# Substitutions in a minibinder against an addiction module antidote protein

The target, an addiction module antidote protein from Methylobacteriaceae: MALETQPYDSAEHLKTPEHIAAYLDAVLEDNDPALLAHALGVIARARGMTQIAQDVGRSREQLYRTLSDKGNPQLDTLMGVLKSLGLRLSVHPVDVERSA

The starting binder, a 78-residue minibinder: SIESFIADFFGIMDLDYRYVYVEVKGNKIYVYQSKEASEIMKRLVKILMKLIRNFAKENNIEIEVELIIVEGKFKHNQ

Computed backbone of the complex, before any changes:
């Protein structure tokens, strides 16, 4: 039988900073703003949209709409959401791909 | 485990089981994606595959990940 997803235990893992960072890092490698906005929206809803909205000074409705695949959050919103999640942006040089 | 890792990220990414399905057979991981999936879901599938490969590399696990495109939706009894 194929892999069965288990929602009951995943809730704790969904909220760890390490899992959130890994997901966002992978998304950022794609250089896709719509996907990033979507990903932040999913995480924000799982972590608590009300608190994040307060932290960035926006209503829940505004943040929900902005953090969707049809949204385009301004830079201050993006950085504020990341900070509320305990994360910050950093930059790395693009590496030459090597097969391991 | 790789199965547990995949399950965790299915939840984190809010993947839709009607359009995405993963099968683990030994070292082979088959990621099935419906042709009817939305563009955002299709991009998320590529992210999932990237996460699986990164996990395997970090843990020195030899795996192969294959994407398989199917025509319809996956059928579930709920």
């Amino acid at each position: 039988m194929a892999l069965e997803t288990q929602p009951y235990d995943s809730a704790e893992h969904l909220k760890t900073p390490e899992h959130i960072a890994a997901y966002l890092d992978a998304v950022l490698e794609d250089n896709d703003p719509a996907l990033l906005a979507h990903a932040l929206g999913v995480i924000a809803r799982a972590r608590g949209m009300t608190q994040i909205a307060q932290d960035v000074g926006r209503s829940r409705e505004q943040l929900y709409r902005t953090l969707s695949d049809k949204g385009n959050p301004q830079l201050d919103t993006l950085m504020g959401v990341l900070k509320s999640l305990g994360l910050r942006l950093s930059v790395h040089p693009v590496d030459v791909e090597r097969s391991a | 485990s790789i199965e547990s890792f995949i399950a965790d990220f299915f939840g984190i990414m809010d993947l839709d089981y009607r359009y995405v399905y993963v099968e683990v057979k030994g070292n082979k991981i088959y990621v099935y994606q419906s042709k009817e999936a939305s563009e955002i879901m299709k991009r998320l599938v590529k992210i999932l595959m990237k996460l699986i490969r990164n996990f395997a590399k970090e843990n020195n696990i030899e795996i192969e990940v294959e994407l398989i495109i199917v025509e319809g939706k996956f059928k579930h009894n709920q």

The site is largely helical. The binder's first helix lies against target His13, Leu14, His19 and Tyr23. Its second helix covers target Ala22, Tyr23, Ala26, Val27, Leu35 and His38, bordered by the acidic Glu29, Asp30 and Asp32. Every structure and outcome here reflects how a computational model sees the interface, and none comes from the bench.

## Round 1: Ala7Leu + Asp8Glu + Phe9Leu + Leu51Phe

Binder Ala7 grazes target Leu3 and Gln6, Asp8 hydrogen-bonds to target His13, Phe9 rests on target His19 and Tyr23, and Leu51 covers target Ala22 and Ala26. What happens when all four change?

Predicted binding is sharply reduced, and the model cannot place the binder reliably. Phenylalanine may be too bulky at position 51, but no single substitution can be blamed. The starting design remains the current lead.

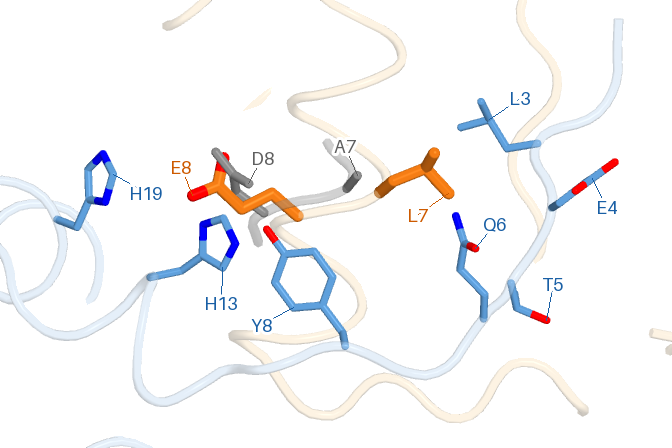
Asp8Glu and Ala7Leu near target Leu3, Gln6, His13 and His19, with old side chains gray, new ones orange and target residues blue. Each close-up shows one of several predicted models, with close polar atoms joined by dashes; some don't hold up in repeat predictions, and the text doesn't count them.

## Round 2: Asn54Arg

Binder Asn54, on the second helix, has no lasting contact with the target. What does arginine do here?

Predicted binding is improved, and this variant becomes the current lead. Arg54 forms a salt bridge with target Glu29. Its long, positive side chain probably reaches an acid that the short, neutral asparagine could not use.

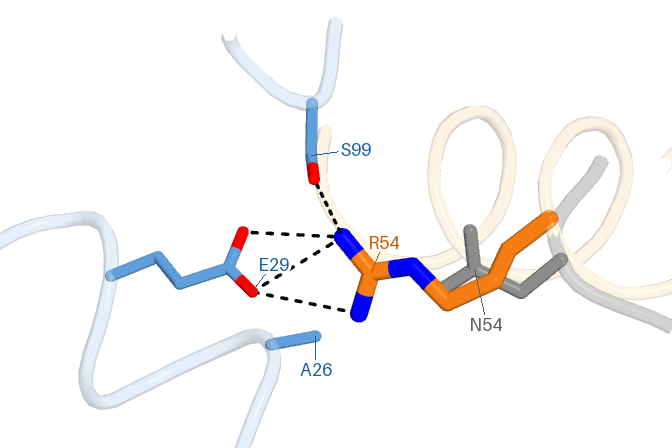
Asn54Arg with target Ala26 and Glu29.

## Round 3: Ile47Leu + Lys50Leu

Binder Ile47 sits against target Tyr23, Ala26, Val27 and Leu35. Binder Lys50 lies on target Ala26, hydrogen-bonds to its backbone and pairs with target Glu29 and Asp30. How do two leucines compare?

They leave predicted binding reduced, so neither is kept. The binder shifts, Leu47 misses target Tyr23, and Leu50 only brushes target Ala26. Lost packing and lost salt bridges could both contribute, despite a new hydrogen bond from binder Asp8 to target His19.

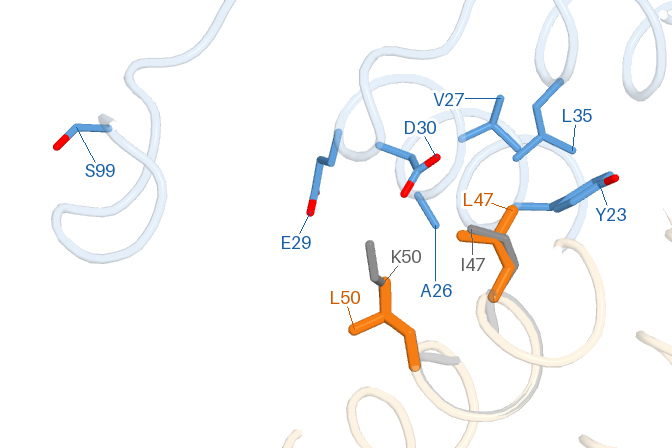
Ile47Leu and Lys50Leu with target Tyr23, Ala26, Val27, Glu29, Asp30 and Leu35.

## Round 4: Glu3Arg + Asp8Ser

On the binder's first helix, Glu3 makes no steady contact and Asp8 leans on target His19. What follows from replacing both acids?

The pair gives improved predicted binding and joins the current lead. Ser8 hydrogen-bonds to target His19, and binder Ile12 now reaches target Ile43, although binder Leu44 leaves target His38. Arg3 finds no partner. The small serine may let the helix settle closer, but a more positive overall charge could also suit this acidic site.

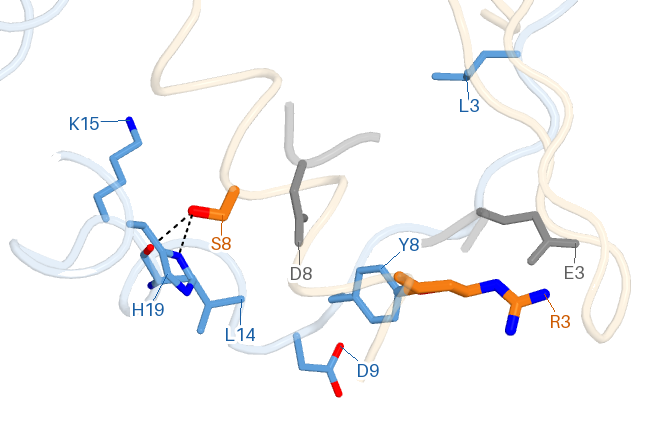
Asp8Ser and Glu3Arg with target Asp9, Leu14, Lys15 and His19.

## Round 5: Asn77Lys

Binder Asn77, in the C-terminal tail, does not regularly meet the target. Does lysine make a difference?

Predicted binding is essentially unchanged, and the current lead stays. Lys77 does form a salt bridge with target Glu4, but a link between two probably mobile chain ends may be worth little.

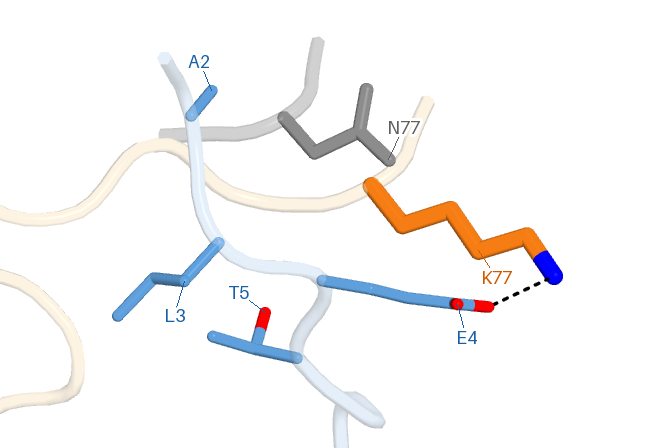
Asn77Lys beside target Leu3, Glu4 and Thr5.

## Round 6: Tyr21Leu

Binder Tyr21, on the first strand, lies against target Leu3. What if it becomes leucine?

This leaves predicted binding about the same, and it is not carried forward. Leu21 only skims target Met1 and Leu3, suggesting that the ring's contact with the target's N-terminus contributes little.

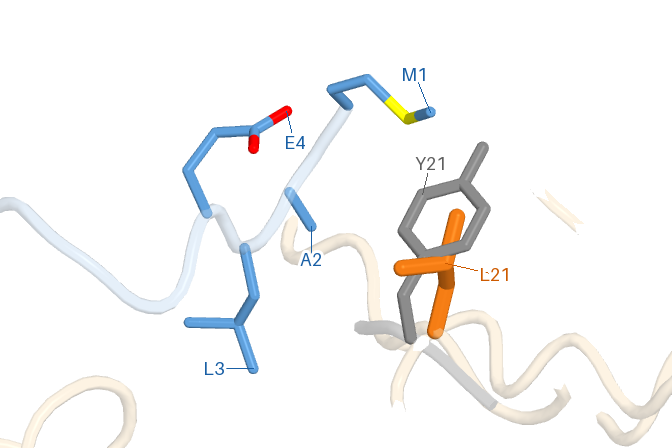
Tyr21Leu beside target Met1 and Leu3.

## Round 7: Ile12Glu

Binder Ile12, on the first helix, nestles among target His19, Ile20, Tyr23 and Ile43. How does glutamate fare there?

Predicted binding is greatly reduced, and isoleucine stays. Glu12 touches only target Leu14, and binder Ser8 loses its hydrogen bond to target His19. A carboxylate is costly to remove from water, which probably keeps it out of this mostly nonpolar pocket.

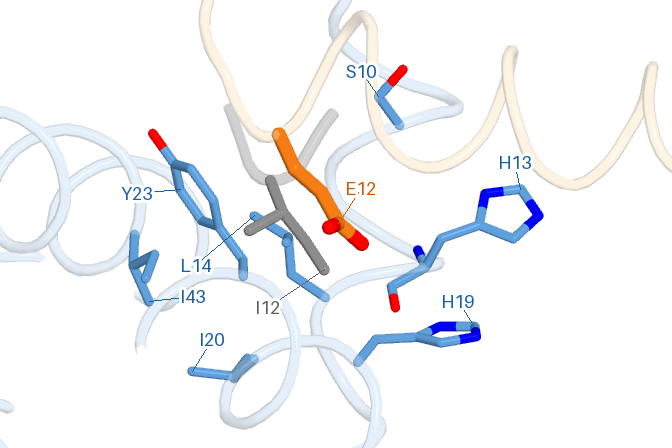
Ile12Glu with target Leu14, His19, Ile20, Tyr23 and Ile43.

## Round 8: Gly11Arg + Arg54Leu

Binder Gly11 has no regular partner, while binder Arg54 pairs with target Glu29 and lies near the like-charged target Arg98. What comes of adding one arginine and removing another?

The result is much reduced predicted binding, so the current lead holds. Arg11 hydrogen-bonds to target His13, but Leu54 makes no lasting contact. The binder moves, separating its Ser8 from target His19 and its Ile12 from target His19 and Ile43. Both the missing salt bridge and the disturbed first helix may matter.

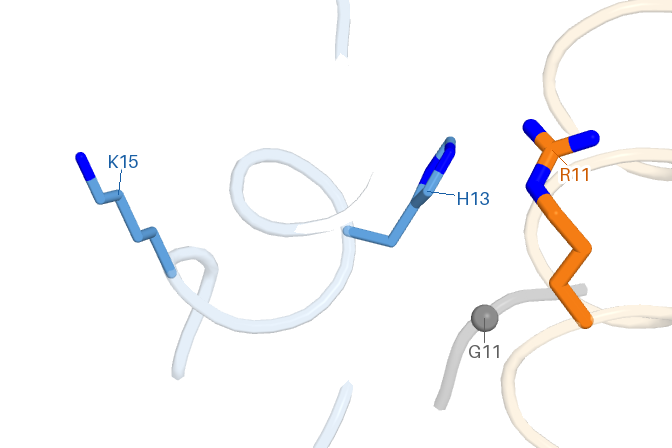
Gly11Arg with target His13 and Lys15.

## Round 9: Ser4Thr + Tyr17Gln

Neither binder Ser4, in the first helix, nor Tyr17, in the following loop, steadily touches the target in the current lead. What do threonine and glutamine change?

Predicted binding is more or less unchanged, and neither is adopted. Thr4 grazes target Leu14, while Gln17 meets target Pro7 and hydrogen-bonds to the backbone of target Tyr8. Binder Tyr21 and Val22 also engage that tyrosine, but binder Ile47 loses target Val27. The gains may offset that loss, or simply count for little.

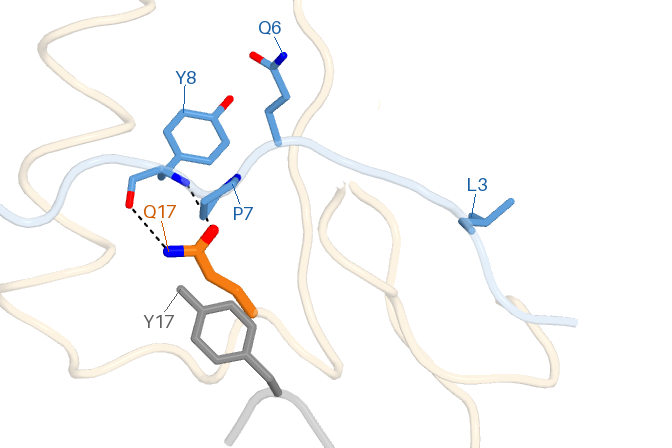
Tyr17Gln with target Gln6, Pro7 and Tyr8.

## Round 10: Ile47Leu

Binder Ile47 now contacts target Tyr23, Ala26 and Val27. What does its isomer do with binder Lys50 left in place?

With this substitution alone, predicted binding is reduced, so Ile47 is retained. Leu47 touches target Ala26, Val27 and Leu35 but again misses Tyr23. The two residues are similarly hydrophobic, so shape is the likely cause: isoleucine branches nearer the backbone and seems to fit the tyrosine better.

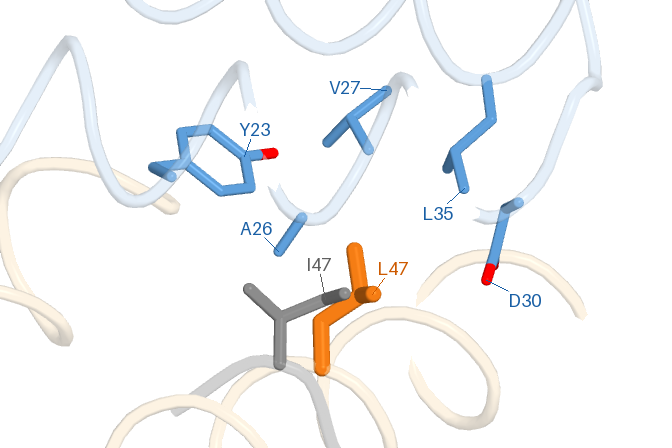
Ile47Leu with target Tyr23, Ala26, Val27 and Leu35.

## Round 11: Phe9Arg + Tyr21Thr + Leu51Asn + Arg54Lys

Binder Phe9 contacts target His19 and Tyr23, and Tyr21 touches target Leu3. Binder Leu51 covers target Ala22, Tyr23 and Ala26, and Arg54 pairs with target Glu29. How does this more polar set behave?

Predicted binding is severely reduced, with no trustworthy arrangement of the complex, and the set is dropped. Asparagine at position 51 plausibly suits its nonpolar patch poorly, though the four effects cannot be separated.

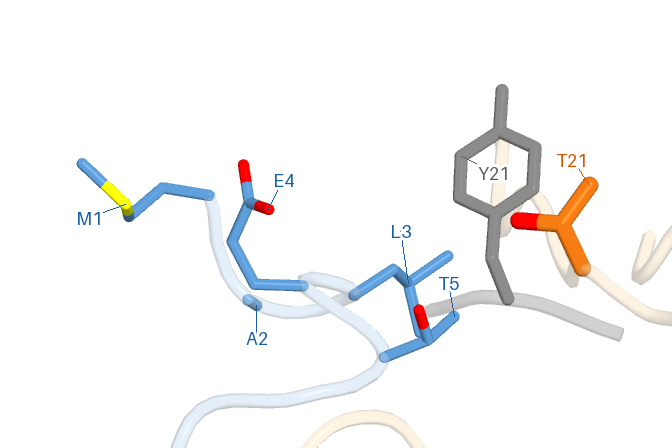
Tyr21Thr near target Met1, Leu3 and Glu4.

## Round 12: Arg54Leu

Binder Arg54 sits between an attractive target Glu29 and a repulsive target Arg98. What is the net effect of leucine alone?

It is reduced predicted binding, and arginine stays. Leu54 has no steady partner, so the salt bridge apparently outweighs the repulsion. The drop is smaller than in round 8, suggesting that Gly11Arg added to the damage there.

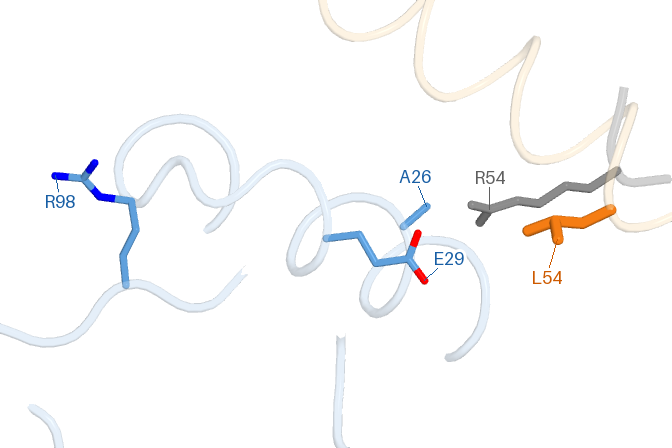
Arg54Leu with target Ala26, Glu29 and Arg98.

## Round 13: Phe9Gln + Asn27Asp + Ile40Met + Arg43Lys

Binder Phe9 lies on target His19 and Tyr23, and Asn27 is in a loop with no stable target contact. Binder Ile40 meets target Leu35, His38 and Asp69, while Arg43 touches target Leu35 and pairs with Asp32. Where do these four substitutions take the design?

Together they bring improved predicted binding, and all enter the current lead. Gln9 hydrogen-bonds to the backbone of target His19, Met40 keeps isoleucine's partners, Lys43 preserves the salt bridge, and Asp27 stays unengaged. The binder shifts, bringing its Phe5 onto target His19 and its Leu44 off target Leu35. The new hydrogen bond or methionine's flexibility may help, but neither is tested alone.

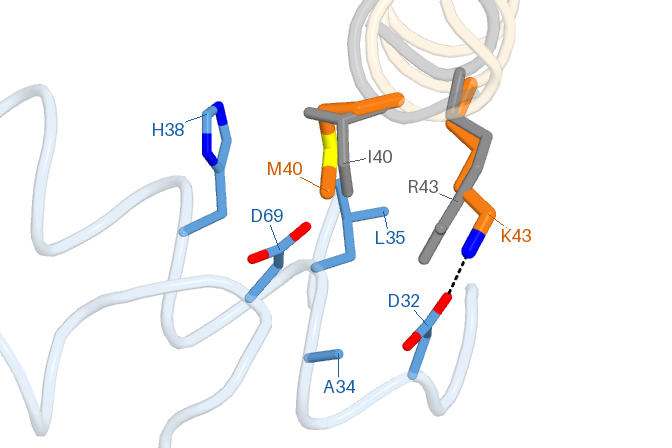
Ile40Met and Arg43Lys with target Asp32, Leu35, His38 and Asp69.

## Round 14: Leu44Phe

Binder Leu44, on the second helix, rests against target Tyr23. What happens with an aromatic ring in its place?

Predicted binding is strongly reduced, and leucine remains. Phe44 reaches target Tyr23, Leu35, His38 and Ala39, so its own contacts do not explain the decline. Binder Ile47 loses target Ala26, however, hinting that the ring wedges the helix out of position.

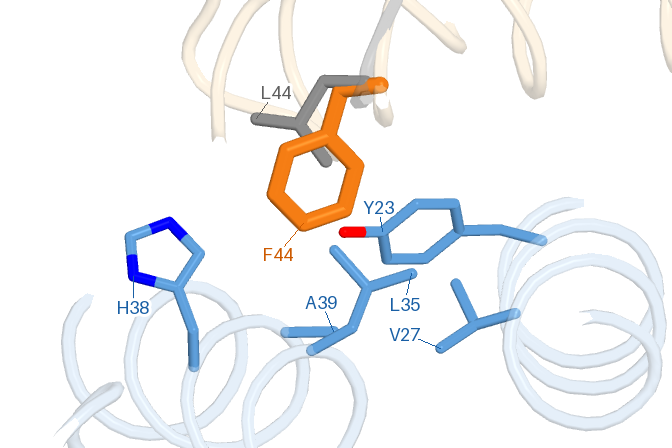
Leu44Phe with target Tyr23, Leu35, His38 and Ala39.

## Round 15: Ile12Leu + Leu51Val + Arg54Asp + Gln78Tyr

Binder Ile12 contacts target Lys15, His19, Ile20, Tyr23 and Ile43, and Leu51 covers target Ala22, Tyr23 and Ala26. Binder Arg54 pairs with target Glu29, while the terminal Gln78 is unengaged. How does this combination compare?

Here predicted binding is reduced, and the current lead stands. Leu12 misses target Lys15 and Ile43, the shorter Val51 scarcely reaches its patch, and Asp54 puts negative charge beside target Glu29. Tyr78 finds no partner. The binder shifts and its Lys50 loses target Asp30. Looser packing and charge repulsion are both plausible causes.

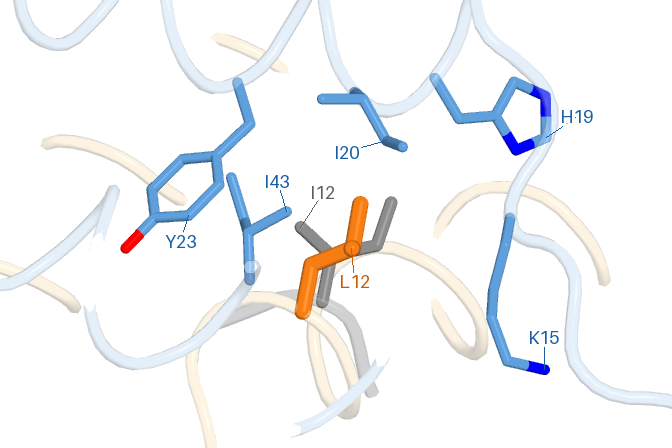
Ile12Leu with target Lys15, His19, Ile20, Tyr23 and Ile43.

## Round 16: Ser4Asn + Ser8Lys + Met40Phe + Lys43Glu

Binder Ser4 brushes target Leu14, and Ser8 hydrogen-bonds to target His19 and the Leu14 backbone. Binder Met40 contacts target Leu35, His38 and Asp69, and Lys43 pairs with target Asp32. What results from changing them together?

Predicted binding is drastically reduced, and no dependable complex emerges, so none is kept. Glu43 would face another acid, and Lys8 or Phe40 might crowd their neighbors, but these explanations remain guesses.

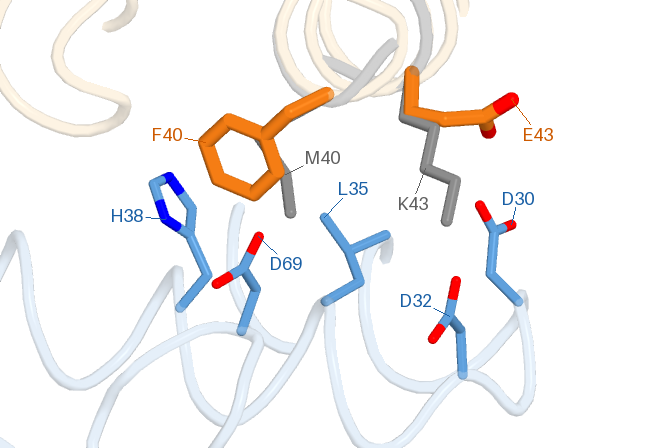
Met40Phe and Lys43Glu laid onto the earlier design's pose, with target Asp30, Asp32, Leu35, His38 and Asp69.

## What does this target want from a binder?

The best design comes from round 13 and carries Glu3Arg + Asp8Ser + Phe9Gln + Asn27Asp + Ile40Met + Arg43Lys + Asn54Arg. Its predicted binding is greatly improved over the start, and its interface is modelled with confidence.

Its sequence: SIRSFIASQFGIMDLDYRYVYVEVKGDKIYVYQSKEASEMMKKLVKILMKLIRRFAKENNIEIEVELIIVEGKFKHNQ

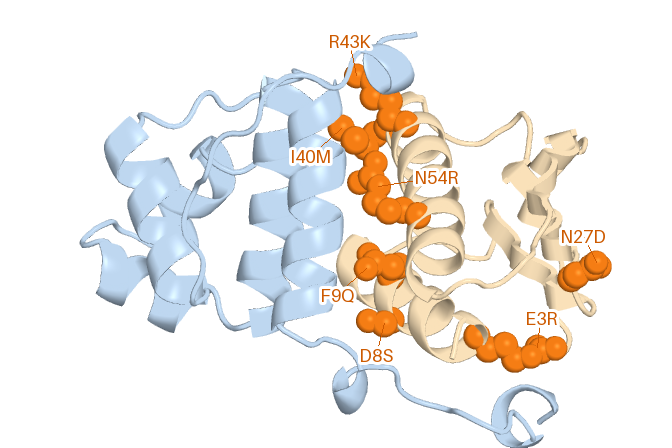
The whole final complex, with the target pale blue, the binder pale orange and side chains that differ from the start as orange spheres.

The predictions favor a closely fitted hydrophobic core around target Tyr23, built from binder Ile12, Met13, Leu44, Ile47 and Leu51. Single substitutions support a nonpolar residue at 12, leucine over phenylalanine at 44, and isoleucine over leucine at 47. Binder Met40 extends the packing to target Leu35 and His38.

At the edges, they favor positive side chains facing the target's acids: binder Lys43 for Asp32, Lys50 for Glu29 and Asp30, and, most directly tested, Arg54 for Glu29. Near target His19, the best design uses the hydrogen-bonding binder Ser8 and Gln9, though both arrive alongside other substitutions.

The modelled results argue against charge in the pocket at binder position 12, extra bulk at 44, and giving up the salt bridge at 54. Added contacts with the target's N-terminal stretch bring no clear predicted gain.